How can antibody loops grip a small, largely helical surface where oily and aromatic side chains lie among charged and polar ones? They have to cover the greasy parts while offering a partner to any polar group they take away from water. The target here is a putative transposase helix-turn-helix domain-containing protein from Cyanophyceae, and the binder is an antibody Fv.

Target sequence: MAKHAGYARFVFNWGLHLWRSAYEEGLKPNINSIKKVFTHYVKPQYPWMSELSSKVYQYAFINLGDAFKRFFKGISSYPII

Starting heavy and light chains: VH: EVQLVQSGAELKKPGESLKISCKASGYSFTKRAIVWVRQMPGEGLEWMGSIDPSDSDTRYSLSFEGRVTFSVDKSTTTAYLQWSSLKVSDSAIYYCARLLNLAGFVYVLDPWGQGTLVTVSS VL: DIVMTQSPSSLSASVGDRVTITCRASQSITYPPNWYQQKPGKAPKVLIYAADTLTSGIPSRFSGSGSGSHFTLTISSLQPEDFATYYCQEFDRSGRLTFGQGTKVEIK

Folding the sequences together gives this model.
């Protein structure tokens, strides 16, 4: 359980960091593209991630997307780590 | 607005030295590497190497190691490319570009300078 | 050393055509590649970063795809302003960059 919570937190924070960095540089971030970077280039470099349920990172990206939807509608603050 | 503005076109003879410049503005100069790219007439893009302005740590392409020198001046936020002895084969357009590192896993060149035409002829 | 091989090296196409450019790395690459557009007499500009993400102001007729060692740039309906040379580019773990040879898209 603790490994899954840490993994979810890592994926959410990493995705947010990439999104923010791209946004600040005017590169128009895309959550689906960031998820592909994670699955194709990040996850393969960390074998321990393959030991955990894929639903953990999938929900992390769903939660990140929902946080940005609320932010752009003006309902909540910019997502924070 | 982030900009890289390069020095003007150069007409040189073989054996002469040359130093061309790339002036950066609109971002923290020491936080991003500068990349140099050569484009020979009618040809593609060639990576020449990169320099980290914070400590002048430099990486040269094998084709250019020992043939050019990169340097920076932090106080003027300017990167330099120089030759000690030009050859006719150095005739090309030279670009500088900023290397972005996004979250340690996305690396992209943005923006580019407008290019410096160097013509070396006897 | 990774070699990026683009194909074709040039093509002729009409306005409205679908154009596909491929880029093959000699081995699986560590970081997602980018695509640059260069018009005659101009500096290159980033068109697509991170394999498939369009930069600001790039029309949706451009798309990127692929993973591992095979990557594709597609223009769904070629426009007059799209006649240019296109380059793929990778960045490796050792800090080296490699460009593909370029693909020149010309008016038929």
């Amino acid at each position: 359980m603790a490994k899954h919570a840490g993994y979810a937190r890592f994926v959410f924070n990493w995705g947010l960091h990439l999104w923010r960095s791209a946004y600040e540089e005017g590169l128009k971030p895309n959550i689906n593209s960031i998820k592909k970077v994670f699955t194709h280039y990040v996850k393969p470099q960390y074998p321990w991630m393959s030991e955990l349920s894929s639903k953990v990172y999938q929900y992390a990206f769903i939660n990140l997307g929902d946080a940005f939807k609320r932010f752009f509608k003006g309902i909540s603050s910019y997502p924070i780590i | 607005e982030v900009q890289l503005v390069q020095s003007g076109a150069e007409l040189k003879k073989p054996g002469e030295s040359l130093k061309i410049s790339c002036k950066a503005s609109g971002y923290s100069f020491t936080k991003r590497a500068i990349v140099w790219v050569r484009q020979m007439p009618g040809e593609g893009l060639e990576w020449m190497g990169s320099i980290d302005p914070s400590d002048s740590d430099t990486r040269y392409s094998l084709s250019f190691e020992g043939r050019v020198t990169f340097s920076v001046d932090k106080s003027t936020t300017t990167a330099y490319l120089q030759w000690s002895s030009l050859k006719v084969s150095d005739s090309a357009i030279y670009y500088c570009a900023r290397l972005l590192n996004l979250a340690g896993f996305v690396y992209v060149l943005d923006p580019w300078g407008q290019g410096t035409l160097v013509t070396v002829s006897s | 050393d990774i070699v990026m091989t683009q194909s074709p090296s040039s093509l002729s196409a009409s306005v409205g055509d679908r154009v596909t450019i491929t880029c093959r790395a000699s081995q699986s690459i560590t970081y997602p590649p980018n695509w640059y557009q260069q018009k005659p007499g101009k500096a290159p500009k980033v068109l697509i970063y991170a394999a498939d993400t369009l930069t600001s102001g790039i029309p949706s007729r451009f798309s990127g795809s692929g993973s591992g060692s095979h990557f594709t740039l597609t223009i769904s309906s070629l426009q007059p302003e799209d006649f240019a040379t296109y380059y793929c580019q990778e960045f490796d773990r050792s800090g080296r960059l490699t460009f593909g040879q370029g693909t020149k898209v010309e008016i038929k």

Every effect described rests on how a structure prediction model scores the interface, so structures and outcomes alike are computed, not measured. Numbering runs sequentially along each chain, with no antibody scheme. Each trial mutates the template, the best design so far. Binder residues are labelled heavy-chain or light-chain, and the rest are the target's.

## Trial 1

Q: Heavy-chain Leu100 in CDR-H3 rests against the target's Glu25, and light-chain Pro32 in CDR-L1 against Val37 and Tyr41. What follows from Leu100 to Ser with Pro32 to Gly?

A: The design ranks far worse, and the model cannot place it confidently. Both mutations remove nonpolar surface, and glycine may also loosen the loop, but their effects cannot be separated.

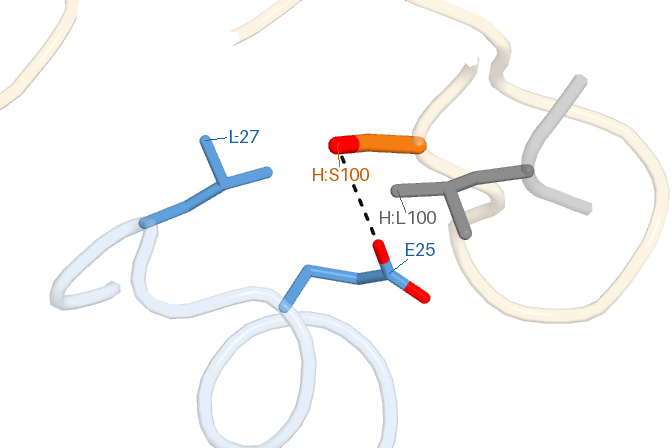
Heavy-chain Leu100 to Ser beside Glu25 and Leu27, with the old side chain gray, the new one orange and target residues blue. Throughout, dashed lines are the polar contacts of just the one model drawn; the text follows the consensus of the predictions, so the two can differ.

## Trial 2

Q: Light-chain Tyr31 only grazes Tyr41, while light-chain Thr55 in CDR-L2 lies against Leu27. How do Tyr31 to Lys and Thr55 to Asn fare?

A: The modelled interaction gets weaker. Lysine still grazes Tyr41, but asparagine hardly reaches Leu27, perhaps for lack of threonine's methyl group. Despite a few new contacts elsewhere, heavy-chain Val106 leaves Leu18 and Val37, and light-chain Tyr49 loses its hydrogen bond to the Leu27 backbone.

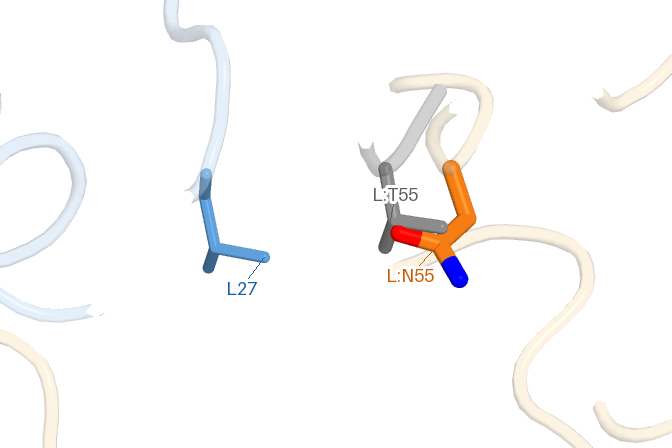
Light-chain Thr55 to Asn beside Leu27.

## Trial 3

Q: Heavy-chain Arg98 forms a salt bridge with Glu25, and heavy-chain Leu102 covers Leu18, Ser21 and Ala22. Light-chain Asp52 hydrogen-bonds to Ser33 and pairs with Lys36. What about Arg98 to Asn, Leu102 to Met and Asp52 to Met?

A: This ranks worse, with no reliable pose. Giving up two charge pairs at once is a plausible cause, though the change at heavy-chain 102 may contribute.

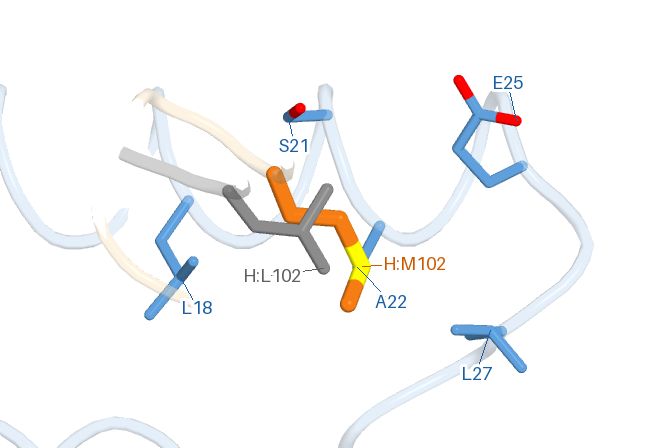
Heavy-chain Leu102 to Met with Leu18, Ser21, Ala22, Glu25 and Leu27.

## Trial 4

Q: Light-chain Tyr49, a framework residue, packs against Leu27 and hydrogen-bonds to its backbone. What if we make Tyr49 to Trp, along with heavy-chain Leu102 to Tyr over Leu18, Ser21 and Ala22?

A: The predicted interaction becomes much weaker, and the docking is uncertain. Either larger ring may crowd its site, and tryptophan lacks tyrosine's hydroxyl.

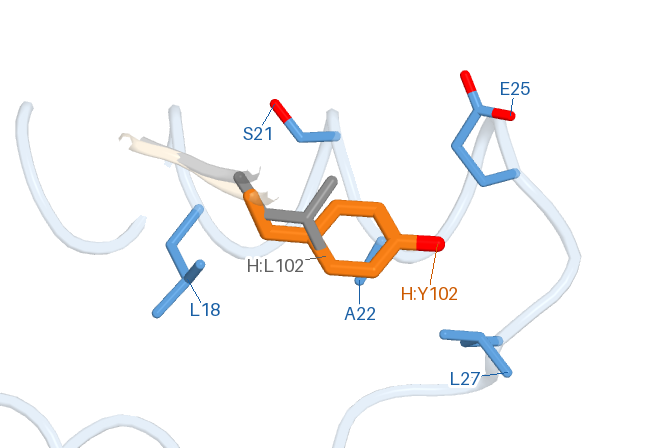
Heavy-chain Leu102 to Tyr with Leu18, Ser21, Ala22, Glu25 and Leu27.

## Trial 5

Q: Light-chain Tyr31 brushes Tyr41, and light-chain Ala51 in CDR-L2 has no steady target contact. What do Tyr31 to Leu and Ala51 to Val bring?

A: The pair ranks better and becomes the template. Valine now packs against Tyr41, while leucine only brushes it and light-chain Ser67 loses touch with His40. Extra nonpolar cover for the Tyr41 ring is a likely explanation, although neither mutation is tested alone.

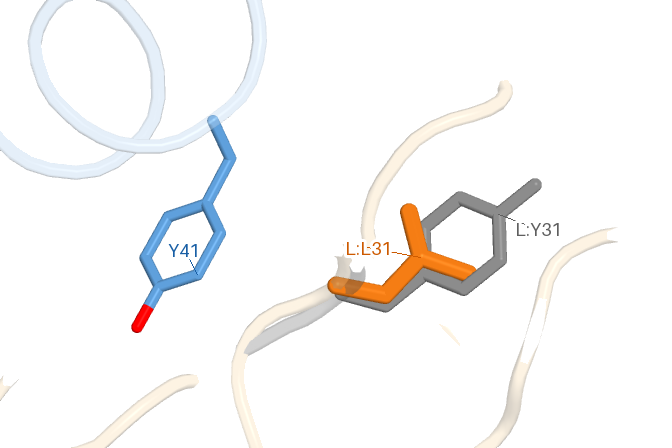
Light-chain Tyr31 to Leu beside Tyr41.

## Trial 6

Q: In this template, heavy-chain Phe105 in CDR-H3 nestles among Trp14, Tyr41, Val42 and Tyr46, and light-chain Tyr49 still holds Leu27. How does Phe105 to Ile with Tyr49 to Gly compare?

A: It ranks far worse. Isoleucine reaches only Trp14, and glycine makes no steady contact. Heavy-chain Leu102 loses Leu18 and heavy-chain Ala103 loses Trp14, though light-chain Thr53 gains packing on Ser33 and Val37. Removing both rings probably leaves two hydrophobic patches poorly covered.

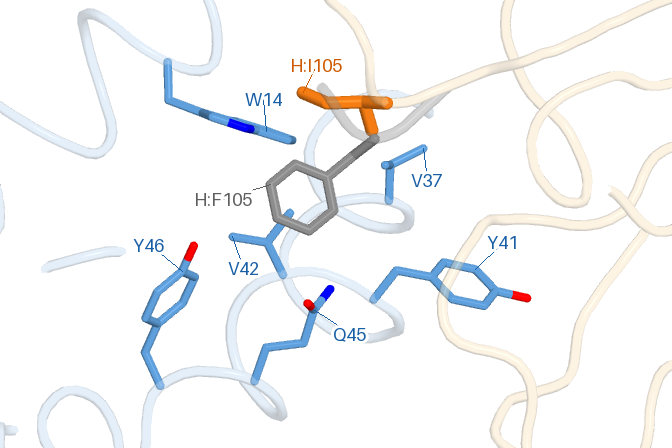
Heavy-chain Phe105 to Ile with Trp14, Val37, Tyr41, Val42, Gln45 and Tyr46.

## Trial 7

Q: Light-chain Thr30 makes a backbone hydrogen bond to Gln45, light-chain Thr55 touches Leu27, and light-chain Ser56 hydrogen-bonds to the Gly26 backbone. Where do Thr30 to Arg, Thr55 to His and Ser56 to Arg lead?

A: The modelled interaction weakens sharply, and no trustworthy pose emerges. All three side chains grow, and two sit against a target loop that may have little room for them.

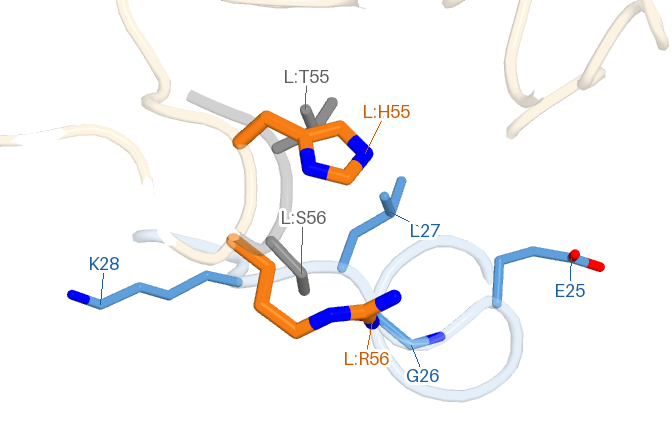
Light-chain Ser56 to Arg and Thr55 to His with Glu25, Gly26, Leu27 and Lys28.

## Trial 8

Q: Heavy-chain Arg32 in CDR-H1 pairs with Glu25, light-chain Ile29 skims Tyr41, and light-chain Asp52 engages Ser33 and Lys36. What happens with Arg32 to Tyr, Ile29 to Leu and Asp52 to Glu?

A: The ranking is essentially unchanged, so the template stays. Tyrosine trades the salt bridge for a hydrogen bond and packing with Glu25, and leucine still skims Tyr41. Glutamate keeps both polar links and adds packing on Ser33 and Lys36, while heavy-chain Val106 loses Val37. Gains and losses may cancel.

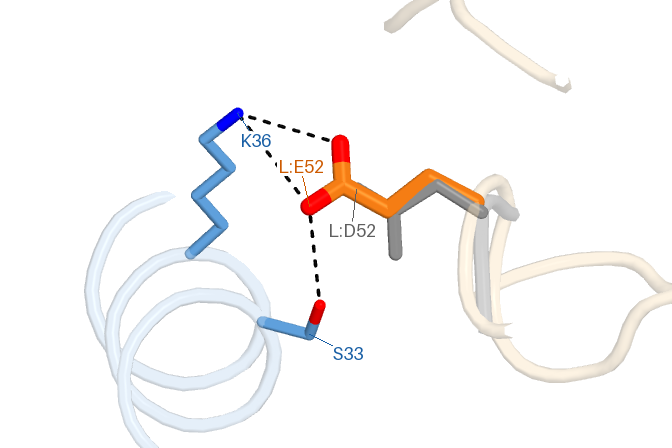
Light-chain Asp52 to Glu with Ser33 and Lys36.

## Trial 9

Q: Heavy-chain Val106 contacts Leu18 and Val37, light-chain Thr53 hydrogen-bonds to Ser33, and light-chain Arg93 in CDR-L3 leans on Gln45. What comes of Val106 to Ala, Thr53 to Ser and Arg93 to Trp?

A: They rank far worse, leaving the binder's position in doubt. Serine keeps a hydroxyl, so lost packing from alanine or an awkward tryptophan seems a likelier cause, but nothing is isolated.

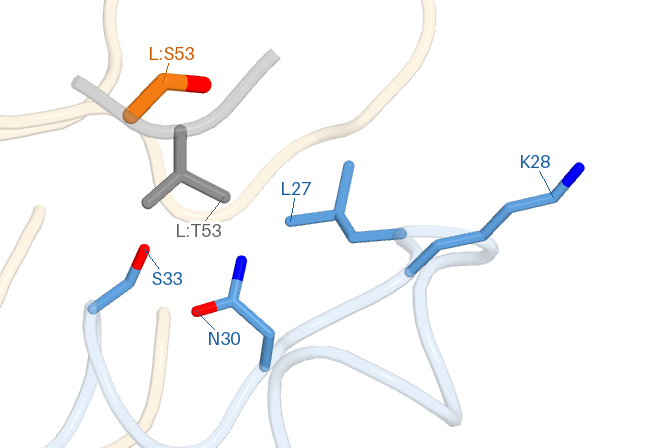
Light-chain Thr53 to Ser with Leu27, Lys28, Asn30 and Ser33.

## Trial 10

Q: Heavy-chain Phe105 sits in the cluster around Trp14, and light-chain Tyr49 both touches Leu27 and bonds to its backbone. What about Phe105 to Arg with Tyr49 to Phe?

A: A much weaker interaction is predicted, without a dependable pose. Arginine would put a charge among largely nonpolar groups, and phenylalanine lacks the hydrogen-bonding hydroxyl. Either could be costly.

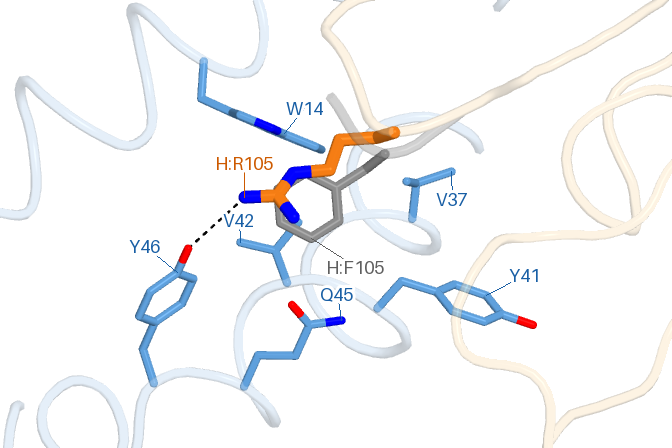
Heavy-chain Phe105 to Arg with Trp14, Val37, Tyr41, Val42, Gln45 and Tyr46.

## Trial 11

Q: Light-chain Asp52 engages Ser33 and Lys36, whereas heavy-chain Asp55 in CDR-H2 and light-chain Phe91 in CDR-L3 make no steady target contact. How do Asp52 to Glu, Asp55 to Asn and Phe91 to Lys perform?

A: The modelled interaction gets stronger, and all three enter the template. Glutamate again keeps the hydrogen bond and salt bridge, and its extra methylene may explain its added packing. Asparagine and lysine form no steady contacts. Since the same glutamate came with no net gain in trial 8, it cannot take sole credit.

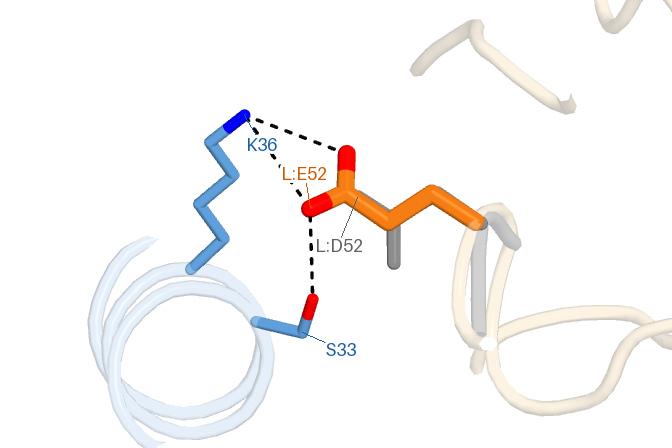
Light-chain Asp52 to Glu with Ser33 and Lys36.

## Trial 12

Q: Light-chain Pro32 lies on Val37 and Tyr41, and light-chain Ser56 bonds to the Gly26 backbone. What if Pro32 to Gly is combined with Ser56 to Arg?

A: Compared with the template, this ranks far worse and docks uncertainly. Each mutation has already appeared in a large loss, so lost proline packing and crowding near Gly26 both remain possible reasons.

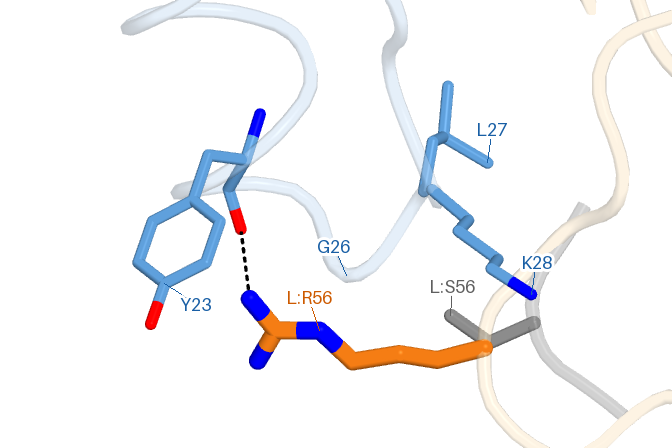
Light-chain Ser56 to Arg with Tyr23, Gly26, Leu27 and Lys28.

## Trial 13

Q: Heavy-chain Asp52 in CDR-H2 has no steady target contact, and heavy-chain Asp110 in CDR-H3 just brushes Glu25 and Leu27. What do Asp52 to Arg and Asp110 to Asn do?

A: The design ranks better, and both mutations are kept. Arginine makes no steady contact and asparagine remains marginal, so the contacts do not explain the gain. Removing a negative charge near Glu25 may ease repulsion.

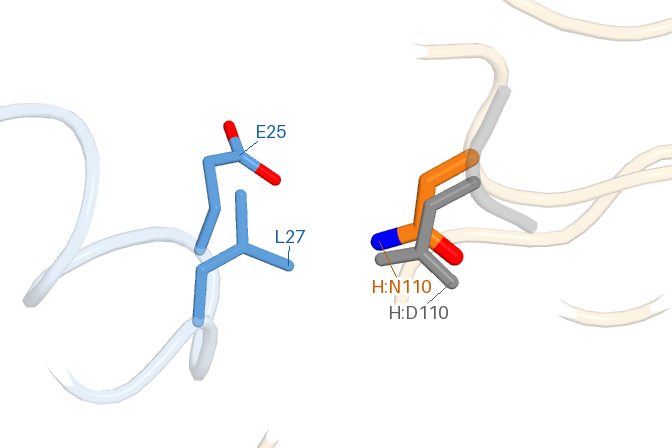
Heavy-chain Asp110 to Asn with Glu25 and Leu27.

## Trial 14

Q: Light-chain Arg93 now hydrogen-bonds to Gln45, and light-chain Pro32 still covers Val37 and Tyr41. What follows from Pro32 to Asn and Arg93 to Leu?

A: The predicted interaction is far weaker, and the model settles on no confident arrangement. Polarity may be misplaced twice, with an amide facing a greasy patch and a leucine side chain unable to hydrogen-bond to Gln45.

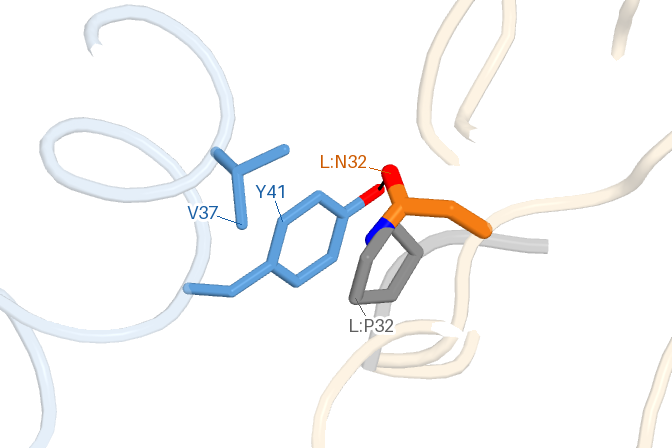
Light-chain Pro32 to Asn with Val37 and Tyr41.

## Trial 15

Q: Heavy-chain Phe105 touches Trp14, Tyr41, Val42 and Tyr46, and light-chain Thr55 touches Leu27. How do Phe105 to Tyr and Thr55 to Phe fare?

A: Together they rank far worse. Tyrosine keeps Trp14 and Val42 and hydrogen-bonds to Tyr46, but no longer packs on Tyr41 or Tyr46. The new phenylalanine still contacts Leu27. As in trial 6, heavy-chain Leu102 loses Leu18 and heavy-chain Ala103 loses Trp14, suggesting that replacing Phe105 unsettles CDR-H3, though the light-chain mutation may share the blame.

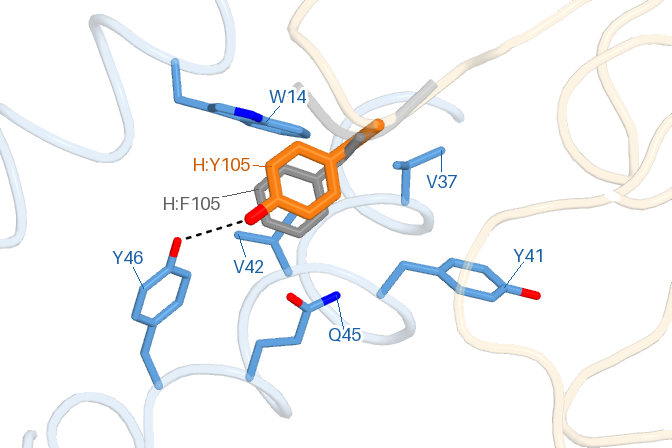
Heavy-chain Phe105 to Tyr with Trp14, Val37, Tyr41, Val42, Gln45 and Tyr46.

## What the target asks for

The best design comes from trial 13 and ranks far better than the start, with a confidently predicted interface. It carries heavy-chain Asp52 to Arg, Asp55 to Asn and Asp110 to Asn, plus light-chain Tyr31 to Leu, Ala51 to Val, Asp52 to Glu and Phe91 to Lys.

Final heavy and light chains: VH: EVQLVQSGAELKKPGESLKISCKASGYSFTKRAIVWVRQMPGEGLEWMGSIRPSNSDTRYSLSFEGRVTFSVDKSTTTAYLQWSSLKVSDSAIYYCARLLNLAGFVYVLNPWGQGTLVTVSS VL: DIVMTQSPSSLSASVGDRVTITCRASQSITLPPNWYQQKPGKAPKVLIYAVETLTSGIPSRFSGSGSGSHFTLTISSLQPEDFATYYCQEKDRSGRLTFGQGTKVEIK

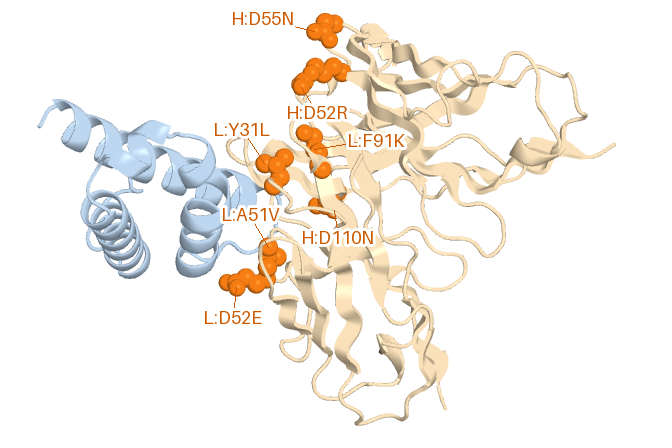
The whole final complex, with the target pale blue, the binder pale orange and side chains that differ from the start as orange spheres.

Because mutations come in groups, preferences at single positions remain inferences. The predictions favor a nonpolar CDR-H3, with heavy-chain Leu102, Ala103 and Val106 around Leu18 and heavy-chain Phe105 in the cluster around Trp14. They favor compact nonpolar groups on Tyr41, supplied by light-chain Pro32 and Val51. The Gly26 and Leu27 loop suits light-chain Tyr49 with its hydroxyl, alongside small light-chain Thr55 and Ser56.

Among polar partners, they favor heavy-chain Arg98 at Glu25, with heavy-chain Leu100 packed alongside and neutral heavy-chain Asn110 nearby. An acid at light-chain 52 suits Ser33 and Lys36, and a hydrogen-bond donor such as light-chain Arg93 suits Gln45. The predictions argue against shrinking or polarizing the nonpolar contacts, adding bulk beside the target loop, and giving up the charge pairs at heavy-chain 98 and light-chain 52 together.